# Designing a nanobody against a VapC45 PIN like domain-containing protein

Target, VapC45 PIN like domain-containing protein: MIIGFDYWQVLSHYPDEISTLEAALFQDHETHFISAVGNSRRGSVTAEVLKIIPEFDPENVHEVVFKHARESPELKLAKCKELGITMFFDDRTDVVDLLNQNGVLAFRVPRKKRGQSDIDAERK

Starting nanobody, numbered sequentially along the chain: DVQLVESGGGLVQPGGSLRLSCAASESTSGISDLAWYRQGPGEQRELVAVIFKKYPPKYADSVKGRFTISRDNAKNMVYLLMSNLRPEDTAVYYCNRGRNGPWGQGTQVTVSS

A model of the two together, with the target as the first chain:
Amino acid sequence: MIIGFDYWQVLSHYPDEISTLEAALFQDHETHFISAVGNSRRGSVTAEVLKIIPEFDPENVHEVVFKHARESPELKLAKCKELGITMFFDDRTDVVDLLNQNGVLAFRVPRKKRGQSDIDAERK
Amino acid sequence: DVQLVESGGGLVQPGGSLRLSCAASESTSGISDLAWYRQGPGEQRELVAVIFKKYPPKYADSVKGRFTISRDNAKNMVYLLMSNLRPEDTAVYYCNRGRNGPWGQGTQVTVSS
Repeated sequence: MIIGFDYWQVLSHYPDEISTLEAALFQDHETHFISAVGNSRRGSVTAEVLKIIPEFDPENVHEVVFKHARESPELKLAKCKELGITMFFDDRTDVVDLLNQNGVLAFRVPRKKRGQSDIDAERK
Repeated sequence: DVQLVESGGGLVQPGGSLRLSCAASESTSGISDLAWYRQGPGEQRELVAVIFKKYPPKYADSVKGRFTISRDNAKNMVYLLMSNLRPEDTAVYYCNRGRNGPWGQGTQVTVSS
């Protein structure tokens, strides 16, 4: 199988859980990260993934660039189809619903409140 | 599924060279993320080098310019060529298919005058 993960609110907010799941799946499957980013944040996601999973192949980290955040579900779906991804993890209900309607088994990761993750990162 | 067995360690003098071998139980032709790790005395296991399918190999800063990871898919082998060895390169070296175990026995490299 080819399996994809979002970065924001997924690996970023559940680094231990998601990296453990990715490592287990990677034994027998192909894994990718897909993040929808605005123009001002282009190029940052690969470095963040490698901080958490240093061995991760950088070619399997993908940024899809949006003008408006509402484009994100369709951009992620298009990338999933391009890569042949059949299973995906995302925090956004609109992404998960669109993927499930289009032949990608999608799982919703619970969102953490914005300030909690920032507080935890500052204490480390 | 793929079983990996390390060999080629030994005792060498500082400045010397060794080539470590990692034998795979089946074809490595489509395998990405084969990696060498090492664990020195009283230390945690650390990533040394990783070989990818398309992306250039990645190395720990401490070994860049001295170590080269490569593979021979026809022989189901991955190699670590270690040059200009230093006492701090002394460790048990493990090869693994990325990230996590299970870990093999490893191969001991000892750099001492």

All structures and binding effects here are computed predictions, not measurements.

## Round 1

Is the binder likely to gain or lose affinity with Ser32Arg?

It is predicted to lose affinity. Ser32, in CDR1, only grazes the target's Phe26 and Asp57, and with arginine the binder has no reliable placement. A long side chain may simply not fit here.

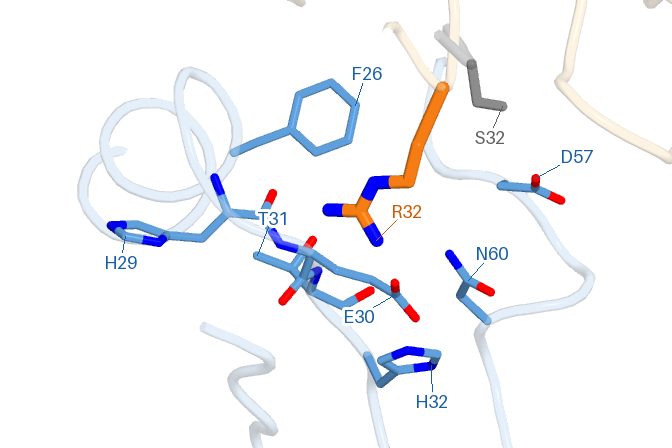
Ser32Arg overlaid on the earlier pose, with the old side chain gray, the new one orange and target residues, including Phe26 and Asp57, blue. The close-ups each come from a single predicted structure, whose polar contacts are dashed; a bond that most other predictions lack is treated as absent in the text.

## Round 2

Would dropping Arg97Ser mean missing a better binder?

No, predicted binding declines. Arg97, in CDR3, hydrogen-bonds to the backbone of the target's Gln27. Serine is probably too short to make that bond, though the variant's complex is too uncertain to confirm it.

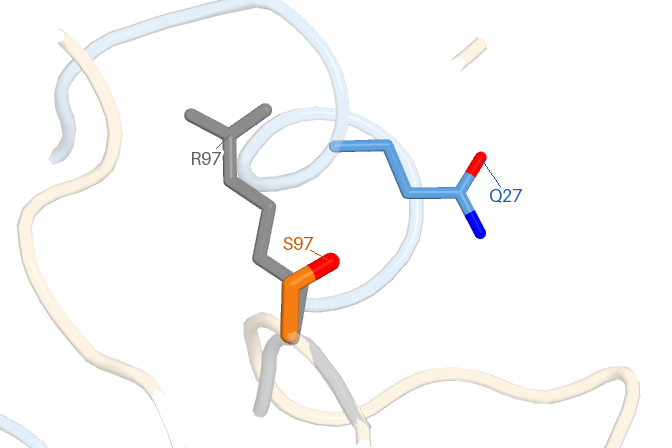
Arg97Ser overlaid on the earlier pose, beside the target's Gln27.

## Round 3

Would Phe52Leu be a step backward for this binder?

Yes, modelled binding worsens. Phe52, in CDR2, lies against the target loop formed by Glu55, Phe56, Asp57 and Pro58. The leucine variant cannot be placed with confidence, which suggests that hydrophobicity alone does not replace the broad, flat ring.

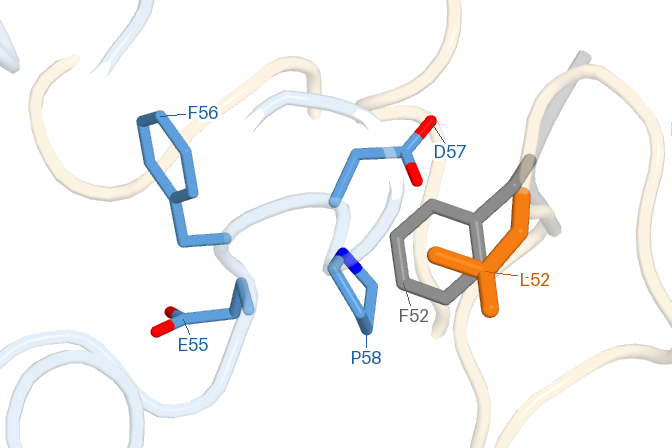
Phe52Leu overlaid on the earlier pose, with target residues Glu55 to Pro58.

## Round 4

Does Arg99Asn leave binding intact?

No, it is expected to impair binding. Arg99, in CDR3, forms a salt bridge with the target's Glu22 and also touches Ala23, Phe26, Glu55 and Phe56, spanning a helix and a loop. Asparagine gives no dependable complex, plausibly because it lacks both the reach and the charge.

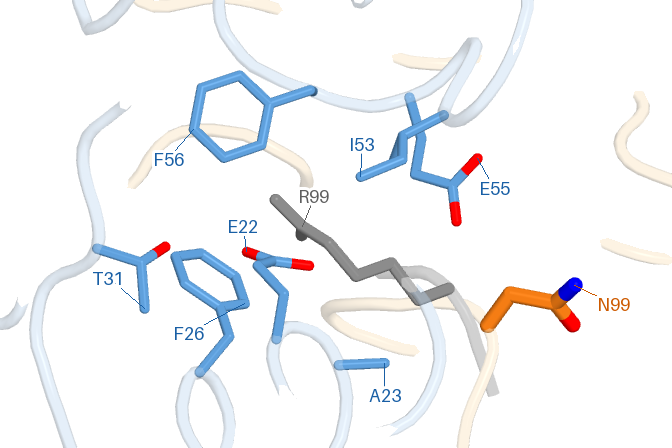
Arg99Asn, with target residues including Glu22, Phe26 and Glu55.

## Round 5

Is Asp33Asn likely to raise or lower affinity?

Probably neither, as predicted affinity holds. Asp33, in CDR1, rests on the target's Phe26 and sits near the similarly charged Asp57. Neutral asparagine instead hydrogen-bonds to the backbone of the target's Glu55.

Elsewhere, binder Asp1 no longer lies near target Asp28, and binder Leu47 loses contact with target Glu55. The gains and losses may cancel. The starting design remains the running best.

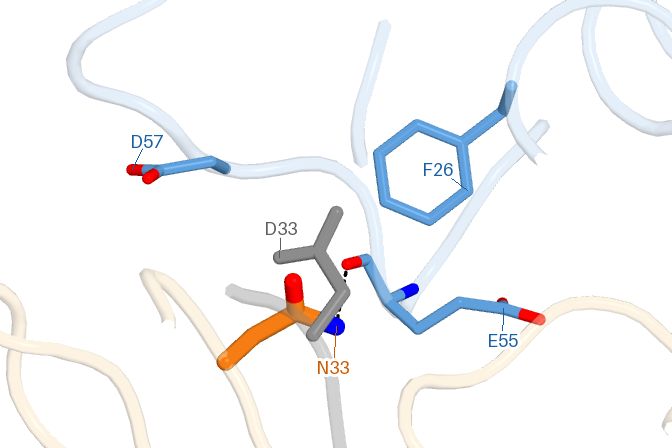
Asp33Asn, with the target's Phe26, Glu55 and Asp57.

## Round 6

Would leaving out Phe52Ile mean passing over a better binder?

No, computed binding weakens, and no trustworthy pose emerges. Isoleucine branches close to the backbone and, like leucine, presumably cannot cover the target's Glu55 to Pro58 as the phenylalanine ring does.

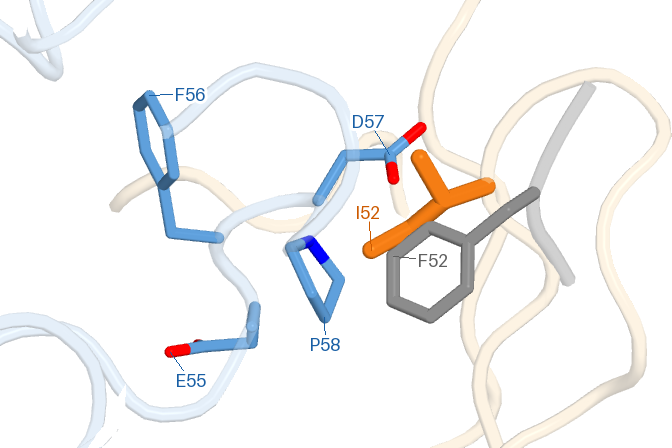
Phe52Ile overlaid on the earlier pose, with the target's Glu55, Phe56, Asp57 and Pro58.

## Round 7

Would Arg99Tyr set the binder back?

Yes, predicted binding worsens, leaving the arrangement of the complex in doubt. Tyrosine is large enough to offer packing surface but cannot form arginine's salt bridge with the target's Glu22. Taken with Arg99Asn, this suggests that the position needs a long, positively charged side chain.

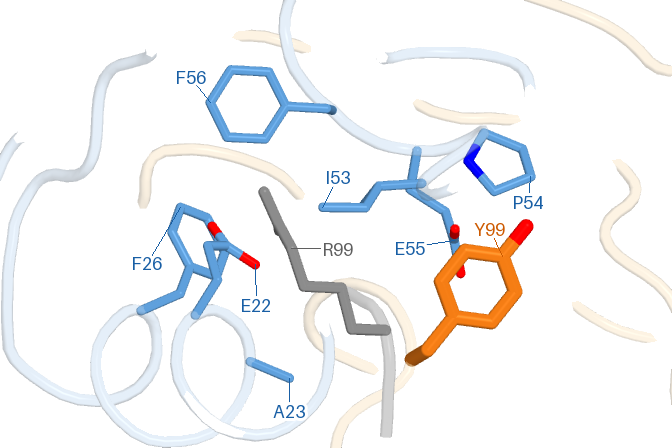
Arg99Tyr overlaid on the earlier pose, with target residues including Glu22, Ala23 and Phe26.

## Round 8

Does Phe52Tyr preserve binding?

Yes, and it improves predicted binding. Where phenylalanine lies along the target's Glu55 to Pro58, tyrosine contacts Leu50, Pro54 and Pro58 and hydrogen-bonds to the Pro54 backbone. Keeping the ring while adding a hydroxyl seems to supply both packing and a polar anchor.

Other contacts shift too. Binder Ser32 now meets target Pro58 and Glu59, and binder Val50 meets target Pro54. Binder Asp33 leaves target Phe26, binder Tyr37 loses its hydrogen bond to target Glu55, and binder Asp1 is no longer near target Asp28. Phe52Tyr is carried forward in the running best.

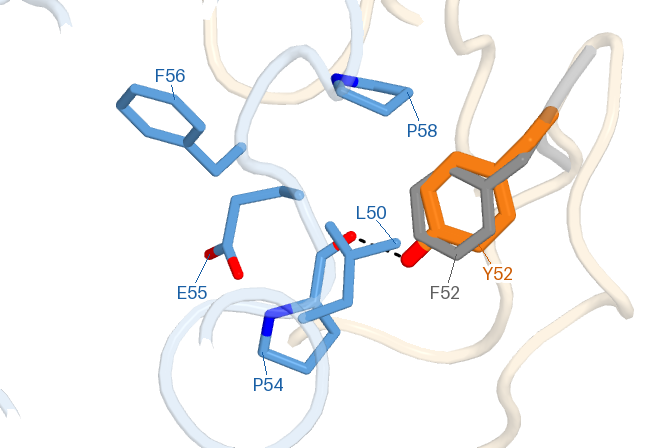
Phe52Tyr, with the old binder overlaid on the new pose and target residues including Leu50, Pro54 and Pro58.

## Round 9

Should Tyr52Arg be expected to gain or lose affinity?

A large loss is predicted, with no credible placement of the binder. Tyr52 sits among the target's nonpolar Leu50, Pro54 and Pro58, a patch that probably suits a rigid ring much better than a flexible, charged chain.

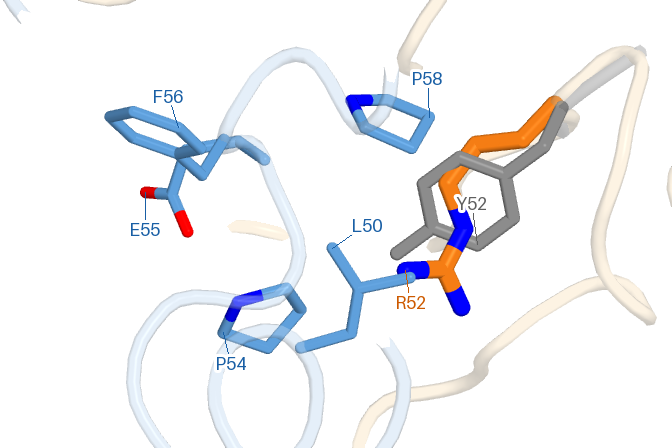
Tyr52Arg overlaid on the earlier pose, with target residues including Leu50, Pro54 and Pro58.

## Round 10

Would dropping Lys58Tyr mean missing a better binder?

Yes, it is predicted to bind better. At this CDR2 position both side chains touch the target's Pro54, but aromatic rings often stack favorably against proline, which may explain the gain.

In the binder's framework, Tyr37 regains its hydrogen bond to the target's Glu55, and both Tyr37 and Leu47 now press against that residue. Binder Ser32 loses contact with target Pro58. Lys58Tyr joins Phe52Tyr in the running best.

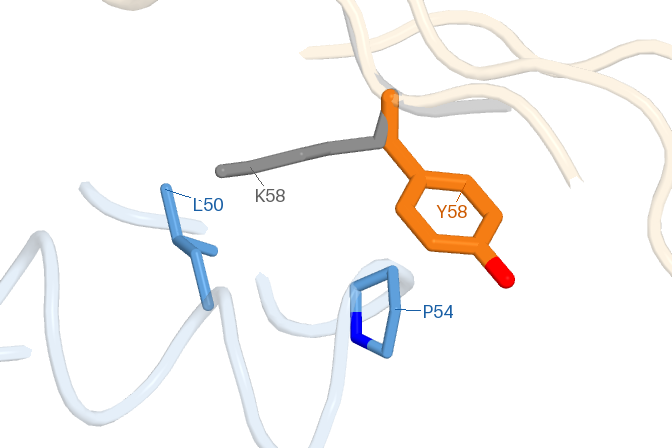
Lys58Tyr, with the target's Leu50 and Pro54.

## Round 11

Would Tyr58Asp be a step backward?

Yes, modelled binding worsens sharply and the pose becomes unreliable. Aspartate removes the ring that lies on the target's Pro54. Its negative charge may also be unwelcome near a target loop bearing Glu55, Asp57 and Glu59.

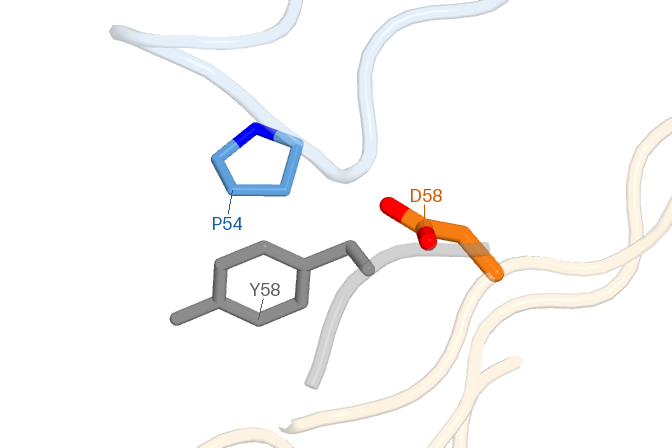
Tyr58Asp, beside the target's Pro54.

## Round 12

Does Gly30His + Asp33Leu + Asn100Gln leave binding intact?

Yes, and computed binding improves. In CDR1, neither Gly30 nor His30 makes a lasting target contact, while Leu33 rests against the target's Asp57, where Asp33 brings a like charge close. In CDR3, Gln100 touches the target's Phe26 just as Asn100 does.

Exchanging repulsion for packing at position 33 is a plausible contribution, although removing the charge with Asp33Asn brings no gain in the starting design. None of the three changes is tested alone, so none can take the credit. All three enter the running best.

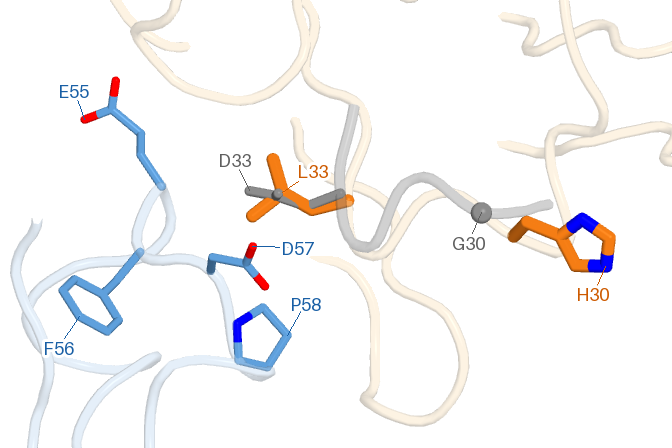
Asp33Leu and Gly30His, with target residues Glu55 to Pro58.

## Round 13

Is Ser32Trp likely to strengthen or weaken binding?

It is predicted to weaken binding greatly. In the running best, Ser32 hydrogen-bonds to the target's Asp57 and touches Pro58 and Glu59. Tryptophan keeps the packing but gives up the hydrogen bond.

Binder Leu33 gains contact with target Glu55, but binder Tyr52 comes off target Pro58, and binder Lys53 loses its salt bridge to target Glu59. As with arginine here, bulk appears to disturb the fit.

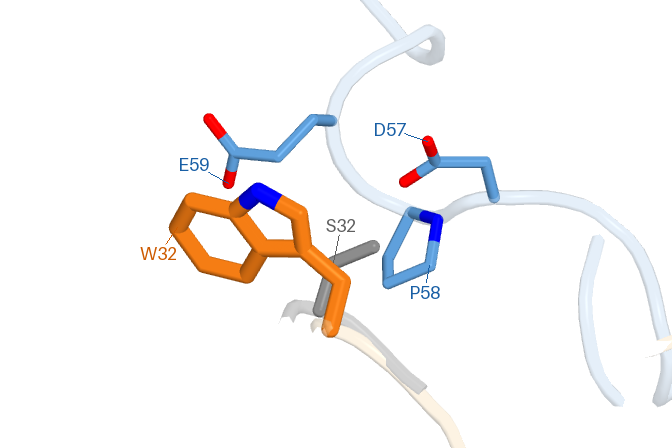
Ser32Trp, with the target's Asp57, Pro58 and Glu59.

## Round 14

Would setting Tyr52Gln aside mean overlooking a better binder?

No, predicted binding falls steeply. Glutamine keeps the contact with the target's Leu50 and the hydrogen bond to the Pro54 backbone, but misses Pro58. Binder Val50 moves from target Pro54 to Glu55, which binder Leu33 now also touches, and the salt bridge from binder Lys53 to target Glu59 disappears. The hydrogen bond seems insufficient without the ring.

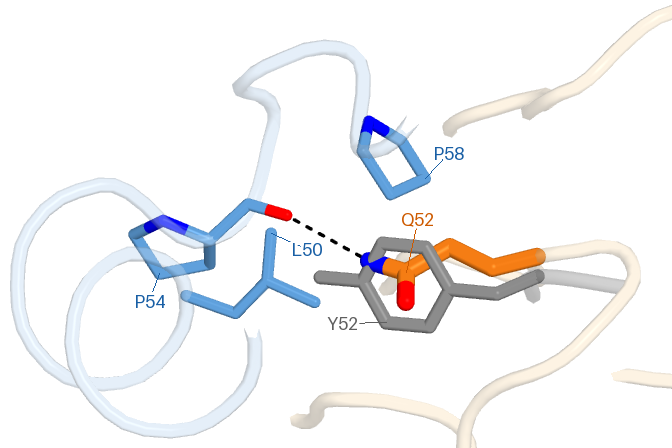
Tyr52Gln, with the target's Leu50, Pro54 and Pro58.

## Round 15

Would Ser32Gly + Tyr52Asp + Tyr55Ser set the binder back?

Yes, computed binding is far worse, with no convincing complex. The changes remove the serine hydroxyl that bonds to the target's Asp57 and two CDR2 rings: Tyr52, on target Leu50 and Pro58, and Tyr55, on target Thr46, Leu50 and Pro58. Lost aromatic packing is a likely cause, but the three effects cannot be separated.

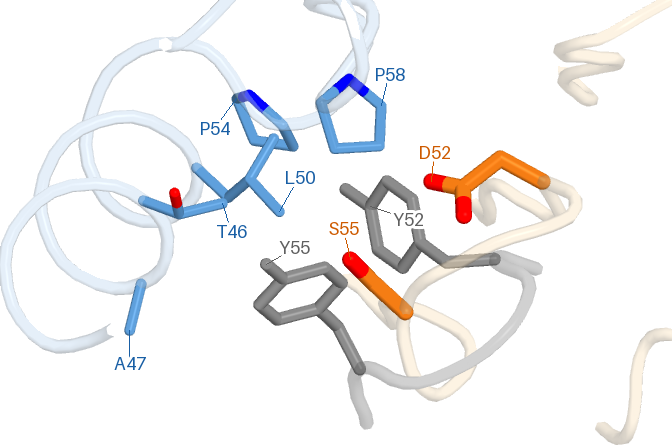
Tyr55Ser and Tyr52Asp, with target residues including Thr46, Leu50 and Pro58.

## Round 16

Does Leu33Phe + Tyr58Glu + Arg99Leu preserve binding?

No, it is expected to impair binding severely. In the running best, Leu33 touches target Asp57, Tyr58 lies on target Pro54, and Arg99 pairs with target Glu22 while touching Phe26 and Glu55. The variant's own contacts cannot be established. Earlier rounds cast suspicion on an acid at position 58 and on losing Arg99, but this round isolates neither.

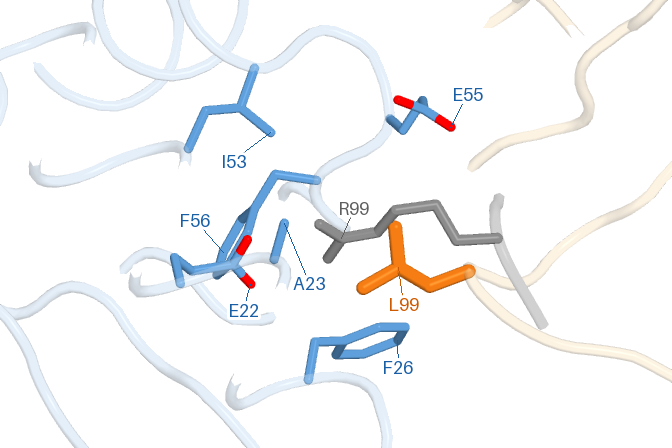
Arg99Leu overlaid on the earlier pose, with target residues including Glu22, Phe26 and Glu55.

## Round 17

Is the Thr28Ile variant likely to gain or lose affinity?

Likely neither, as predicted affinity is about the same. Neither side chain at this CDR1 position makes a consistent target contact, which probably explains the indifference. The running best keeps Thr28.

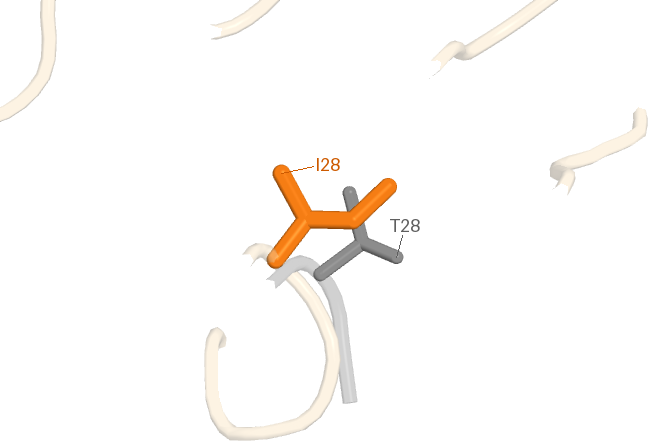
Thr28Ile, with no target residue near enough to be drawn.

## The overall best design

The design from round 12 carries Gly30His + Asp33Leu + Phe52Tyr + Lys58Tyr + Asn100Gln. It is predicted to bind far better than the start, and its interface is modelled with confidence.

Final sequence: DVQLVESGGGLVQPGGSLRLSCAASESTSHISLLAWYRQGPGEQRELVAVIYKKYPPYYADSVKGRFTISRDNAKNMVYLLMSNLRPEDTAVYYCNRGRQGPWGQGTQVTVSS

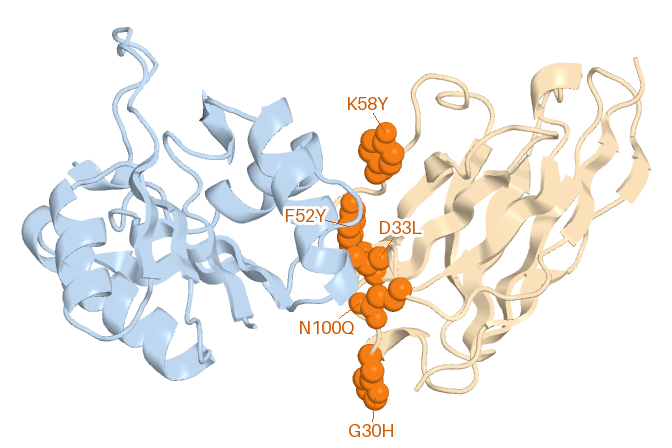
The final complex, with the target pale blue, the binder pale orange and the side chains that differ from the start as orange spheres.

## What this target wants from a binder

The predictions favor aromatic rings in CDR2 against the target's Leu50, Pro54 and Pro58. Tyrosine is the best residue tried at binder position 52, where it combines packing with a backbone hydrogen bond, and at position 58, where it lies on target Pro54. Binder Val50 and Tyr55 cover the same patch, though neither is tested alone.

Around that patch, the predictions favor partners for the target's acidic residues: long, positive Arg99 for target Glu22 and small, polar Ser32 for target Asp57. Binder Lys53 pairs with target Glu59, and binder Tyr37 bonds to target Glu55. Arg97 also appears worth keeping, while His30, Leu33 and Gln100 are supported only as a group.

On the binder, the predictions argue against bulky residues at position 32, nonaromatic residues at 52, an acid at 58, and giving up the arginine at 99.